# Changing a minibinder against a 5-formyltetrahydrofolate cyclo-ligase

The target is 5-formyltetrahydrofolate cyclo-ligase from Massilia.

Target sequence: MRRHLKAERASLDGAGKRERDRRIGDQVLAWWRRTRPPLLAVYWPLSGEPDLSETYARLAQEGAALALPVVLKRHAALAFAAWTPGEAMEVDTMGIAVPAGLRTVARPPALLVPCLGFNEQGYRLGYGGGFYDRTLAAPPHPFTLGIAYACQQAQFAADEHDVPLDTVITEHTELV

Starting binder, the first parent: MPEFLRRLVRRYSARDLQRAFFMRYPNLNGEPRYIIIFPDANKAYRIDDSERRAYVRYVREHR

Structure prediction before any mutation:
């Protein structure tokens, strides 16, 4: 399943990708404007993921406090570092971009969660590392927005220990 | 009153009910699906279009 979903996402054309990313970003911004969490975890996009960098800049301009996930320990929950769009970045030993002046913070009360797949019940299919599964398991549970393209919706049974996402935003989602 | 709406009315204040908003998802089966979000409570619920219409009617009638 993961290979198929990666292939589906990789088949999206470049111009269409920018428009889909913009639509997703617009809905994230609309949600943030209505909820105003004191800190929002975002993600640094891997190849093929929705690239919300323009939205992150807009969020910061409107006063959002942002954080990026960082891996401090293998097989553990993610840690989080405060982040301002445009600041200096470094690549850690795992090849992941992190803020150069690492300033760890508590897990944010709201998270954007990148998804390789998701199902109708809001369960997420990740890349297999388990980092988000471990991160979301601990109470108090944060408000979660899955970020994915519509073609990444699939039918699969969730593991009994999986935590469903509160929402999933695609290029077809609309705040009303 | 639908059961889902009765539960929400019991749980949430009039202000909370007024402040809730929806995310709409297209449904290939022809009927859209929704998530209702209560921003102050940090809670979300999956509902269908008939439930959304009943909710909107309730809030309008109890302004």
């Amino acid at each position: 399943m993961r290979r198929h979903l990666k292939a589906e996402r990789a088949s999206l054309d470049g111009a269409g990708k920018r428009e889909r990313d913009r639509r997703i970003g617009d809905q994230v911004l609309a949600w943030w404007r209505r909820t105003r969490p004191p800190l929002l975890a975002v993600y640094w996009p891997l190849s093929g993921e929705p690239d919300l960098s323009e939205t992150y800049a807009r969020l910061a301009q409107e006063g959002a406090a942002l954080a990026l996930p960082v891996v401090l320990k293998r097989h553990a929950a993610l840690a989080f570092a405060a982040w301002t769009p445009g600041e200096a970045m470094e690549v850690d030993t795992m090849g992941i971009a992190v803020p150069a002046g690492l300033r760890t913070v508590a897990r944010p009360p709201a998270l954007l969660v990148p998804c390789l797949g998701f199902n109708e019940q809001g369960y997420r299919l990740g890349y297999g590392g388990g980092f988000y599964d471990r991160t979301l398991a601990a109470p108090p549970h944060p408000f979660t927005l899955g970020i994915a393209y519509a073609c990444q919706q699939a039918q699969f049974a969730a593991d009994e220990h999986d935590v469903p996402l509160d929402t999933v935003i695609t290029e077809h989602t609309e705040l009303v | 009153m639908p059961e889902f709406l009765r539960r929400l009315v019991r749980r949430y204040s009039a202000r909370d009910l007024q402040r809730a908003f929806f995310m709409r998802y297209p449904n290939l089966n022809g009927e859209p699906r929704y998530i209702i979000i209560f921003p102050d409570a940090n809670k979300a619920y999956r509902i269908d279009d008939s439930e959304r219409r009943a909710y909107v009617r309730y809030v309008r009638e109890h302004r």

None of these binders has been made or assayed, and every structure and binding effect is a computed prediction.

## Asparagine 42 to aspartate

Binder Asn42, in the third strand, rests against target Phe143. The mutant's predicted affinity comes out behind the parent's, so the parent stays.

Asp42 still touches Phe143. The side chains are nearly the same shape, so the likely cost is a negative charge beside an aromatic ring that cannot compensate it.

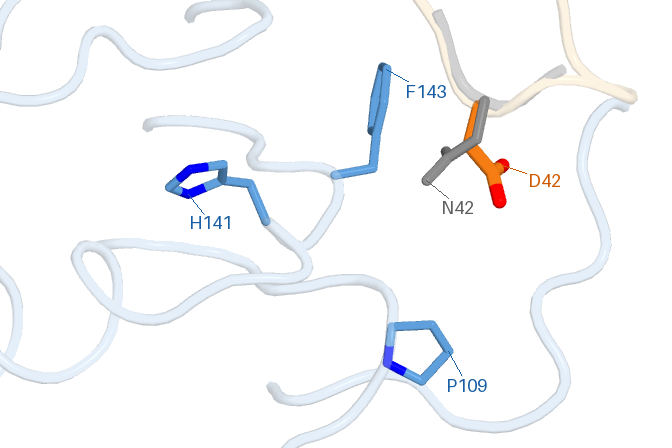
Asparagine 42 to aspartate near target Pro109, His141 and Phe143, with the old side chain gray, the new one orange and target residues blue. Throughout, dashed lines are the polar contacts of just the one model drawn; only those that persist from model to model count as bonds in the text.

## Methionine 23 to tyrosine and alanine 44 to asparagine

Binder Met23, in the first strand, lies against target Trp31, Thr167, Ile169, Thr173 and Leu175. Ala44, in the third, touches target Phe143. The pair appears highly detrimental to predicted binding and is dropped.

Tyr23 keeps much of that patch and hydrogen-bonds to the backbone of target Gln27, while Asn44 bonds to target Asp166. However, binder Arg33 loses its salt bridge to target Glu120, and binder Arg46 its bond to the backbone of target Leu165. One or both larger side chains may shift the binder.

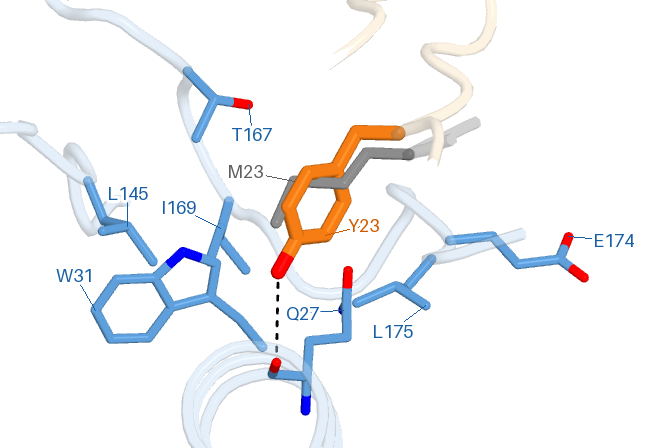
Methionine 23 to tyrosine, with target residues including Gln27, Trp31, Ile169 and Leu175.

## Proline 39 to aspartate

Consider replacing Pro39, a binder loop residue that leans on target Thr35, with aspartate. This worsens modelled binding greatly, and the parent is retained.

Asp39 only grazes target Arg34 and Thr35, forming no salt bridge. Proline probably supplies both a small nonpolar contact and a stiff loop, and aspartate offers neither.

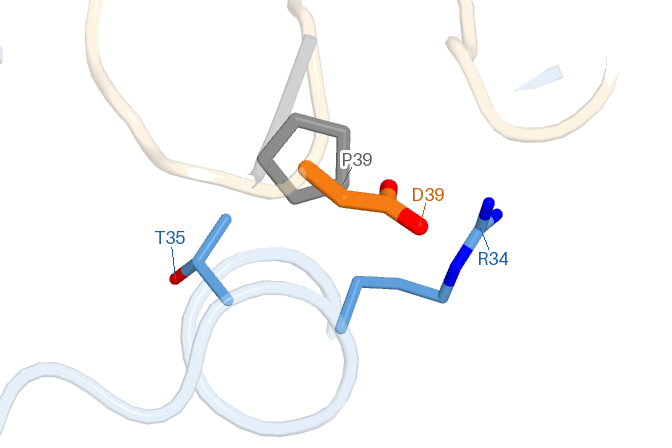
Proline 39 to aspartate, with target Arg34 and Thr35.

## Arginine 33 to glycine

Arg33, in the binder's second strand, forms the salt bridge with target Glu120. The glycine mutant's computed binding is far weaker than the parent's, and it is discarded.

The mutant cannot be placed reliably on the target. Glycine removes the charge pair and may also loosen the strand, but there are no dependable contacts to confirm either.

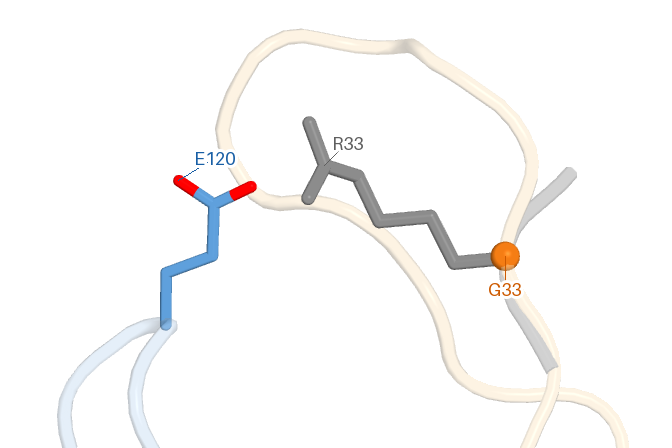
Arginine 33 to glycine, laid onto the parent's pose beside target Glu120.

## Arginine 33 to tyrosine

This change puts an aromatic ring in place of the binder arginine that pairs with target Glu120. With tyrosine, predicted binding weakens sharply, so Arg33 stays.

Tyr33 finds no lasting contact, and binder Arg46 loses its bond to target Leu165. Tyrosine suits strands well, so the two mutants together suggest that arginine's reach and positive charge are what count here.

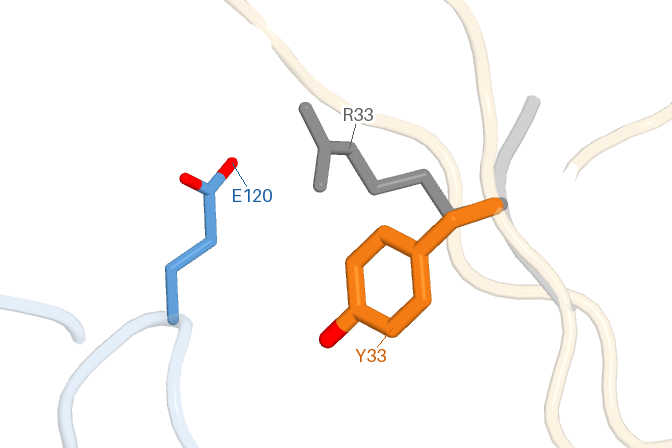
Arginine 33 to tyrosine, with target Glu120.

## Proline 39 to tyrosine and arginine 46 to threonine

Binder Pro39 touches target Thr35, and Arg46, in the third strand, bonds to the backbone of target Leu165. Following these changes, predicted binding is reduced, and neither is kept.

Tyr39 spreads across target Trp31, Thr35 and Phe143, while Thr46 has no stable partner. Binder Asn42 gains a bond to the backbone of target His141, but both it and binder Ala44 leave Phe143. The new ring may displace them, or threonine may be too short to contribute; this mutant cannot separate the two.

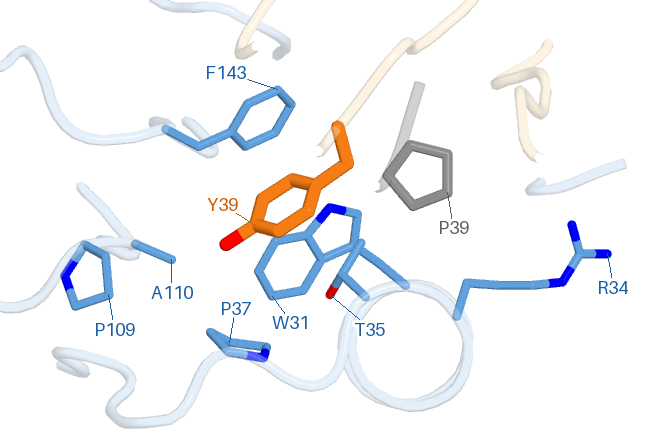
Proline 39 to tyrosine, with target residues including Trp31, Thr35 and Phe143.

## Arginine 46 to glutamate

This change reverses the charge of the binder residue that bonds to target Leu165. The mutant's modelled affinity comes out far behind the parent's, and the parent stands.

Glu46 merely brushes target Glu120. It cannot donate the old hydrogen bond, and with target Glu120 and Asp166 nearby, another negative charge is probably repelled.

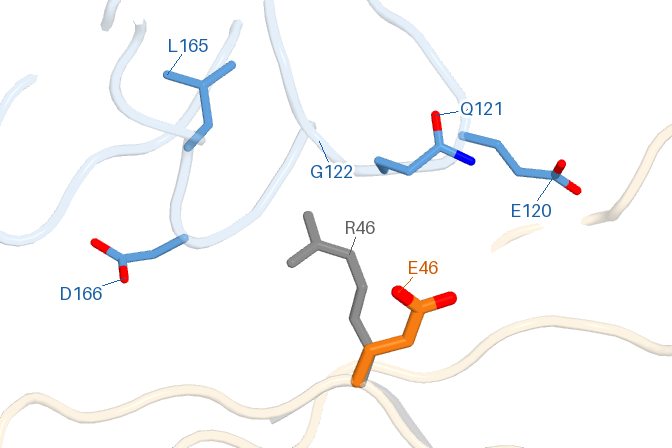
Arginine 46 to glutamate, with target residues including Glu120, Leu165 and Asp166.

## Arginine 24 to lysine and tyrosine 25 to valine

In the binder's first strand, Arg24 holds target Glu174 through both a backbone hydrogen bond and a salt bridge, and touches target Val176. Tyr25 bonds to the backbone of target Val168 and lies against it and Thr173. The pair appears inconsequential for predicted binding and is not adopted.

Lys24 keeps only the backbone bond, and Val25 hardly reaches target Thr167 and Val168. This tolerance suggests that backbone pairing matters more here than the lost side-chain contacts.

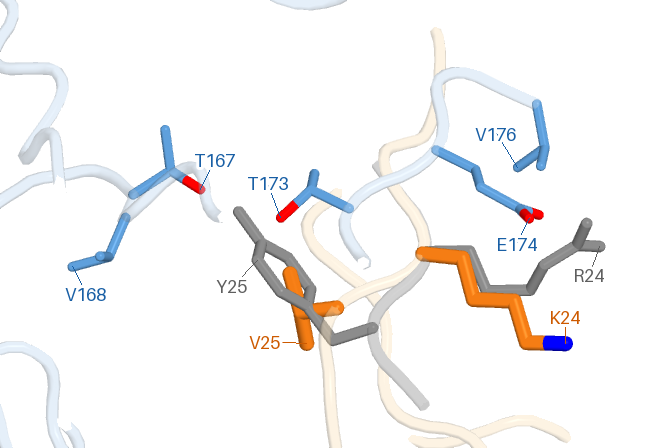
Arginine 24 to lysine and tyrosine 25 to valine, with target residues including Val168, Thr173 and Glu174.

## Arginine 19 to aspartate and phenylalanine 22 to lysine

Consider changing binder Arg19, a second-helix residue that skims target Arg34, together with Phe22, which rests on target Val176 and pairs with its backbone. Computed binding worsens greatly, and both changes are dropped.

No dependable binding position emerges, so contacts cannot explain the result. Losing a nonpolar ring on the pairing strand could be responsible, as could reversing a charge in the helix.

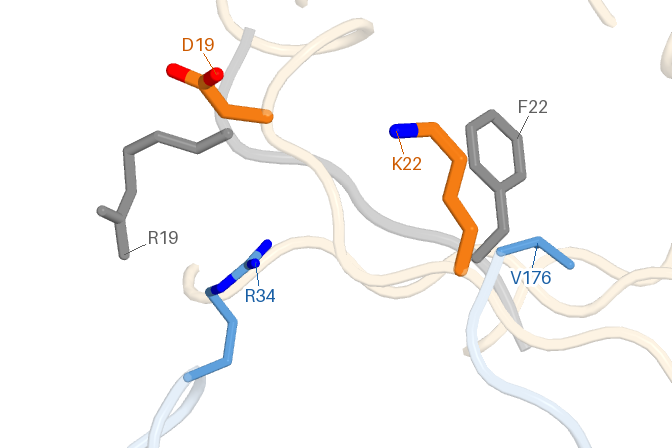
Phenylalanine 22 to lysine and arginine 19 to aspartate, with target Arg34 and Val176.

## Isoleucine 35 to threonine

Binder Ile35, in the second strand, sits against target Thr167. The mutant's predicted binding is on par with the parent's, so the parent continues.

Thr35 keeps the contact and adds a hydrogen bond to Thr167, while binder Arg19 gains a backbone-mediated bond with target Arg34. Both isoleucine and threonine are beta-branched and suit a strand, and the polar gain may just offset the lost nonpolar surface.

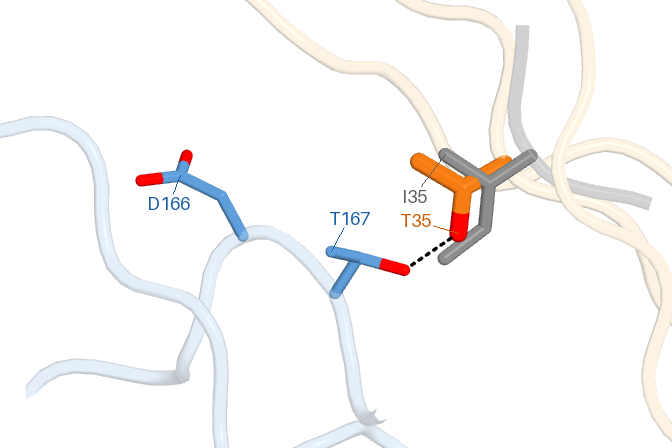
Isoleucine 35 to threonine, with target Asp166 and Thr167.

## Methionine 23 to phenylalanine and arginine 46 to phenylalanine

Binder Met23 occupies the patch around target Trp31, Ile169 and Leu175, and Arg46 bonds to target Leu165. With both changes, predicted binding improves, and this mutant becomes the parent.

Phe23 contacts target Gln27, Trp31, Ile169, Thr173 and Leu175. Phe46 lies against target Gly122 and Asp166, and binder Leu28 now reaches target Ala154. A rigid ring plausibly suits the largely nonpolar patch at 23, while packing may replace the hydrogen bond at 46. Neither change is tested alone, so the gain belongs to the pair.

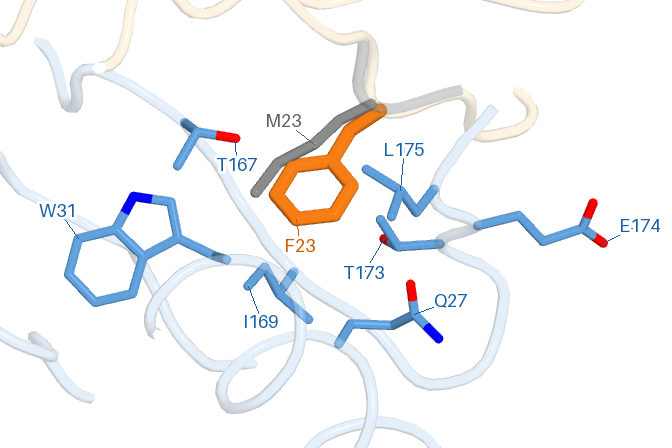
Methionine 23 to phenylalanine, with target residues including Gln27, Trp31, Ile169 and Leu175.

## Alanine 44 to glycine

In the new parent, binder Ala44 touches target Phe143 and Asp166. Following the change to glycine, modelled binding is enhanced, and this mutant takes over as parent.

Gly44 uses its backbone to hydrogen-bond with Asp166. Binder Tyr25 settles against target Phe118, Val168 and Thr173, although binder Phe21 leaves target Trp31 and Phe22 loses its packing against target Val176. Removing the methyl group probably lets the third strand approach more closely.

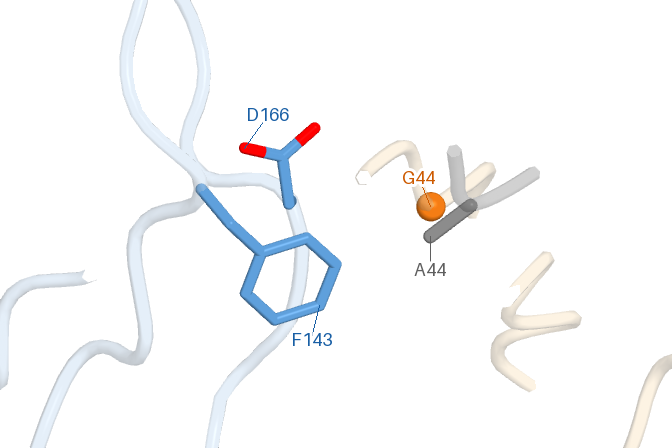
Alanine 44 to glycine, with target Phe143 and Asp166.

## Arginine 24 to asparagine and lysine 43 to phenylalanine

Binder Arg24 pairs with target Glu174 by backbone and charge and touches Val176. Lys43, in the third strand, forms a salt bridge with target Asp166. The mutant's predicted affinity comes out far behind the parent's, and it is set aside.

Asn24 keeps the backbone pairing and adds bonds to the backbones of target His172 and Glu174, while Phe43 scarcely meets target Phe143. Binder Tyr25 shifts toward target Asn119 and Glu120, and binder Pro26 and Asn27 lose their contacts with target His172 and Glu120, respectively. Two salt bridges disappear. Since the earlier lysine mutant tolerates losing the one at 24, Lys43 may matter more, though neither change is isolated.

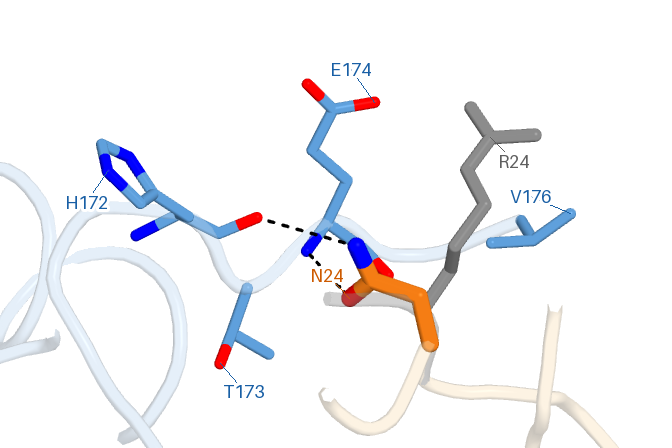
Arginine 24 to asparagine, with target His172, Thr173, Glu174 and Val176.

## Glycine 44 to phenylalanine

Binder Gly44 bonds through its backbone to target Asp166. Phenylalanine here appears severely detrimental to predicted binding, so glycine remains.

The prediction yields no trustworthy complex. A lack of room is the likely cause, consistent with glycine outperforming alanine and with the poor showing of the mutant carrying Asn44.

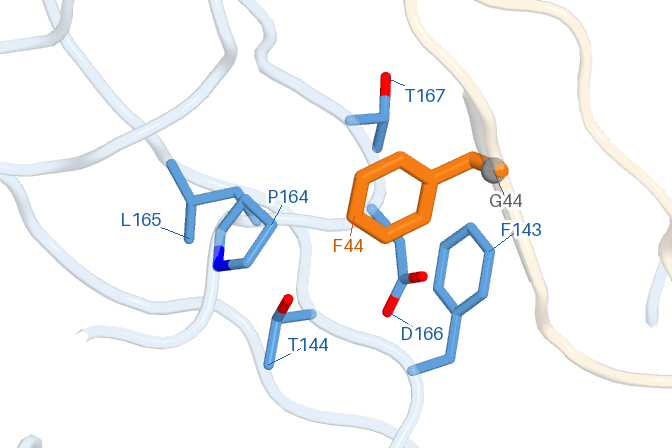
Glycine 44 to phenylalanine, laid onto the parent's pose near target residues including Phe143, Leu165 and Asp166.

## Arginine 24 to histidine and proline 39 to tyrosine

Consider changing binder Arg24, which contacts target Glu174 and Val176, along with Pro39, which touches target Thr35. Expected binding worsens greatly, and the parent is kept.

The binder's placement becomes uncertain, leaving no contacts to interpret. Every mutant lacking Pro39 falls behind, which makes the loop a suspect, but histidine's lack of a dependable positive charge could also contribute.

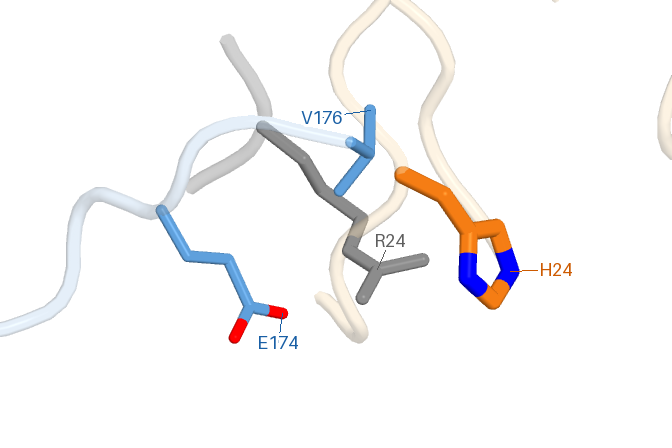
Arginine 24 to histidine, laid onto the parent's pose beside target Glu174 and Val176.

## Phenylalanine 21 to leucine

Binder Phe21, in the first strand, spans target Arg34, Thr35 and Leu175. The leucine mutant's computed binding is far weaker than the parent's, and Phe21 stays.

Leu21 reaches only Arg34. Binder Tyr25 also loses target Phe118 and Val168, and binder Tyr34 loses target Val176. The broad ring seems to bridge the target's helix and its terminal segment, steadying the binder in a way leucine cannot.

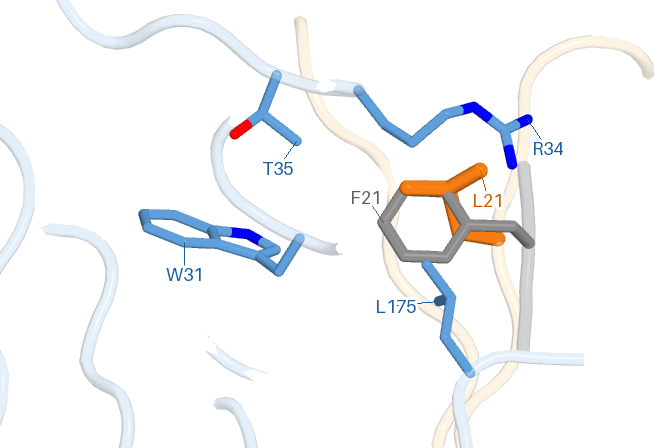
Phenylalanine 21 to leucine, with target Trp31, Arg34, Thr35 and Leu175.

## The resulting design

The best design carries methionine 23 to phenylalanine, alanine 44 to glycine and arginine 46 to phenylalanine. It is predicted to bind far better than the starting binder, with a confidently modelled interface.

Final sequence: MPEFLRRLVRRYSARDLQRAFFFRYPNLNGEPRYIIIFPDANKGYFIDDSERRAYVRYVREHR

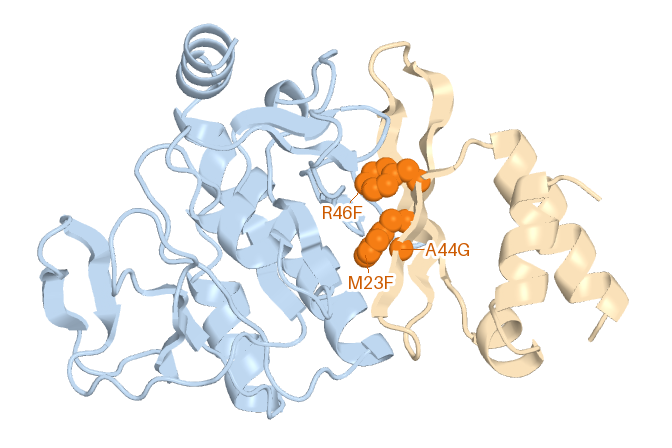
The final complex, with the target pale blue, the binder pale orange and the side chains that differ from the start as orange spheres.

## What this target wants from a binder

The predictions favor a binder strand whose positions 22 and 24 pair with the backbones of target Val176 and Glu174. Alongside it, they favor phenylalanine at 21 over target Arg34, Thr35 and Leu175, and a large nonpolar side chain at 23 against target Trp31 and Ile169. Phenylalanine at 23 is supported jointly with phenylalanine at 46, which lies by target Gly122.

Near the target's acidic residues, the models favor binder Arg33 facing Glu120, and Gly44 and probably Lys43 facing Asp166. They also prefer proline at 39 and neutral asparagine at 42, beside target Phe143. Binder position 35 accepts isoleucine or threonine, and 24 and 25 tolerate lysine and valine together.

The predictions argue against acidic side chains at binder positions 39, 42 and 46, bulk at 44, leucine at 21, and giving up arginine at 33.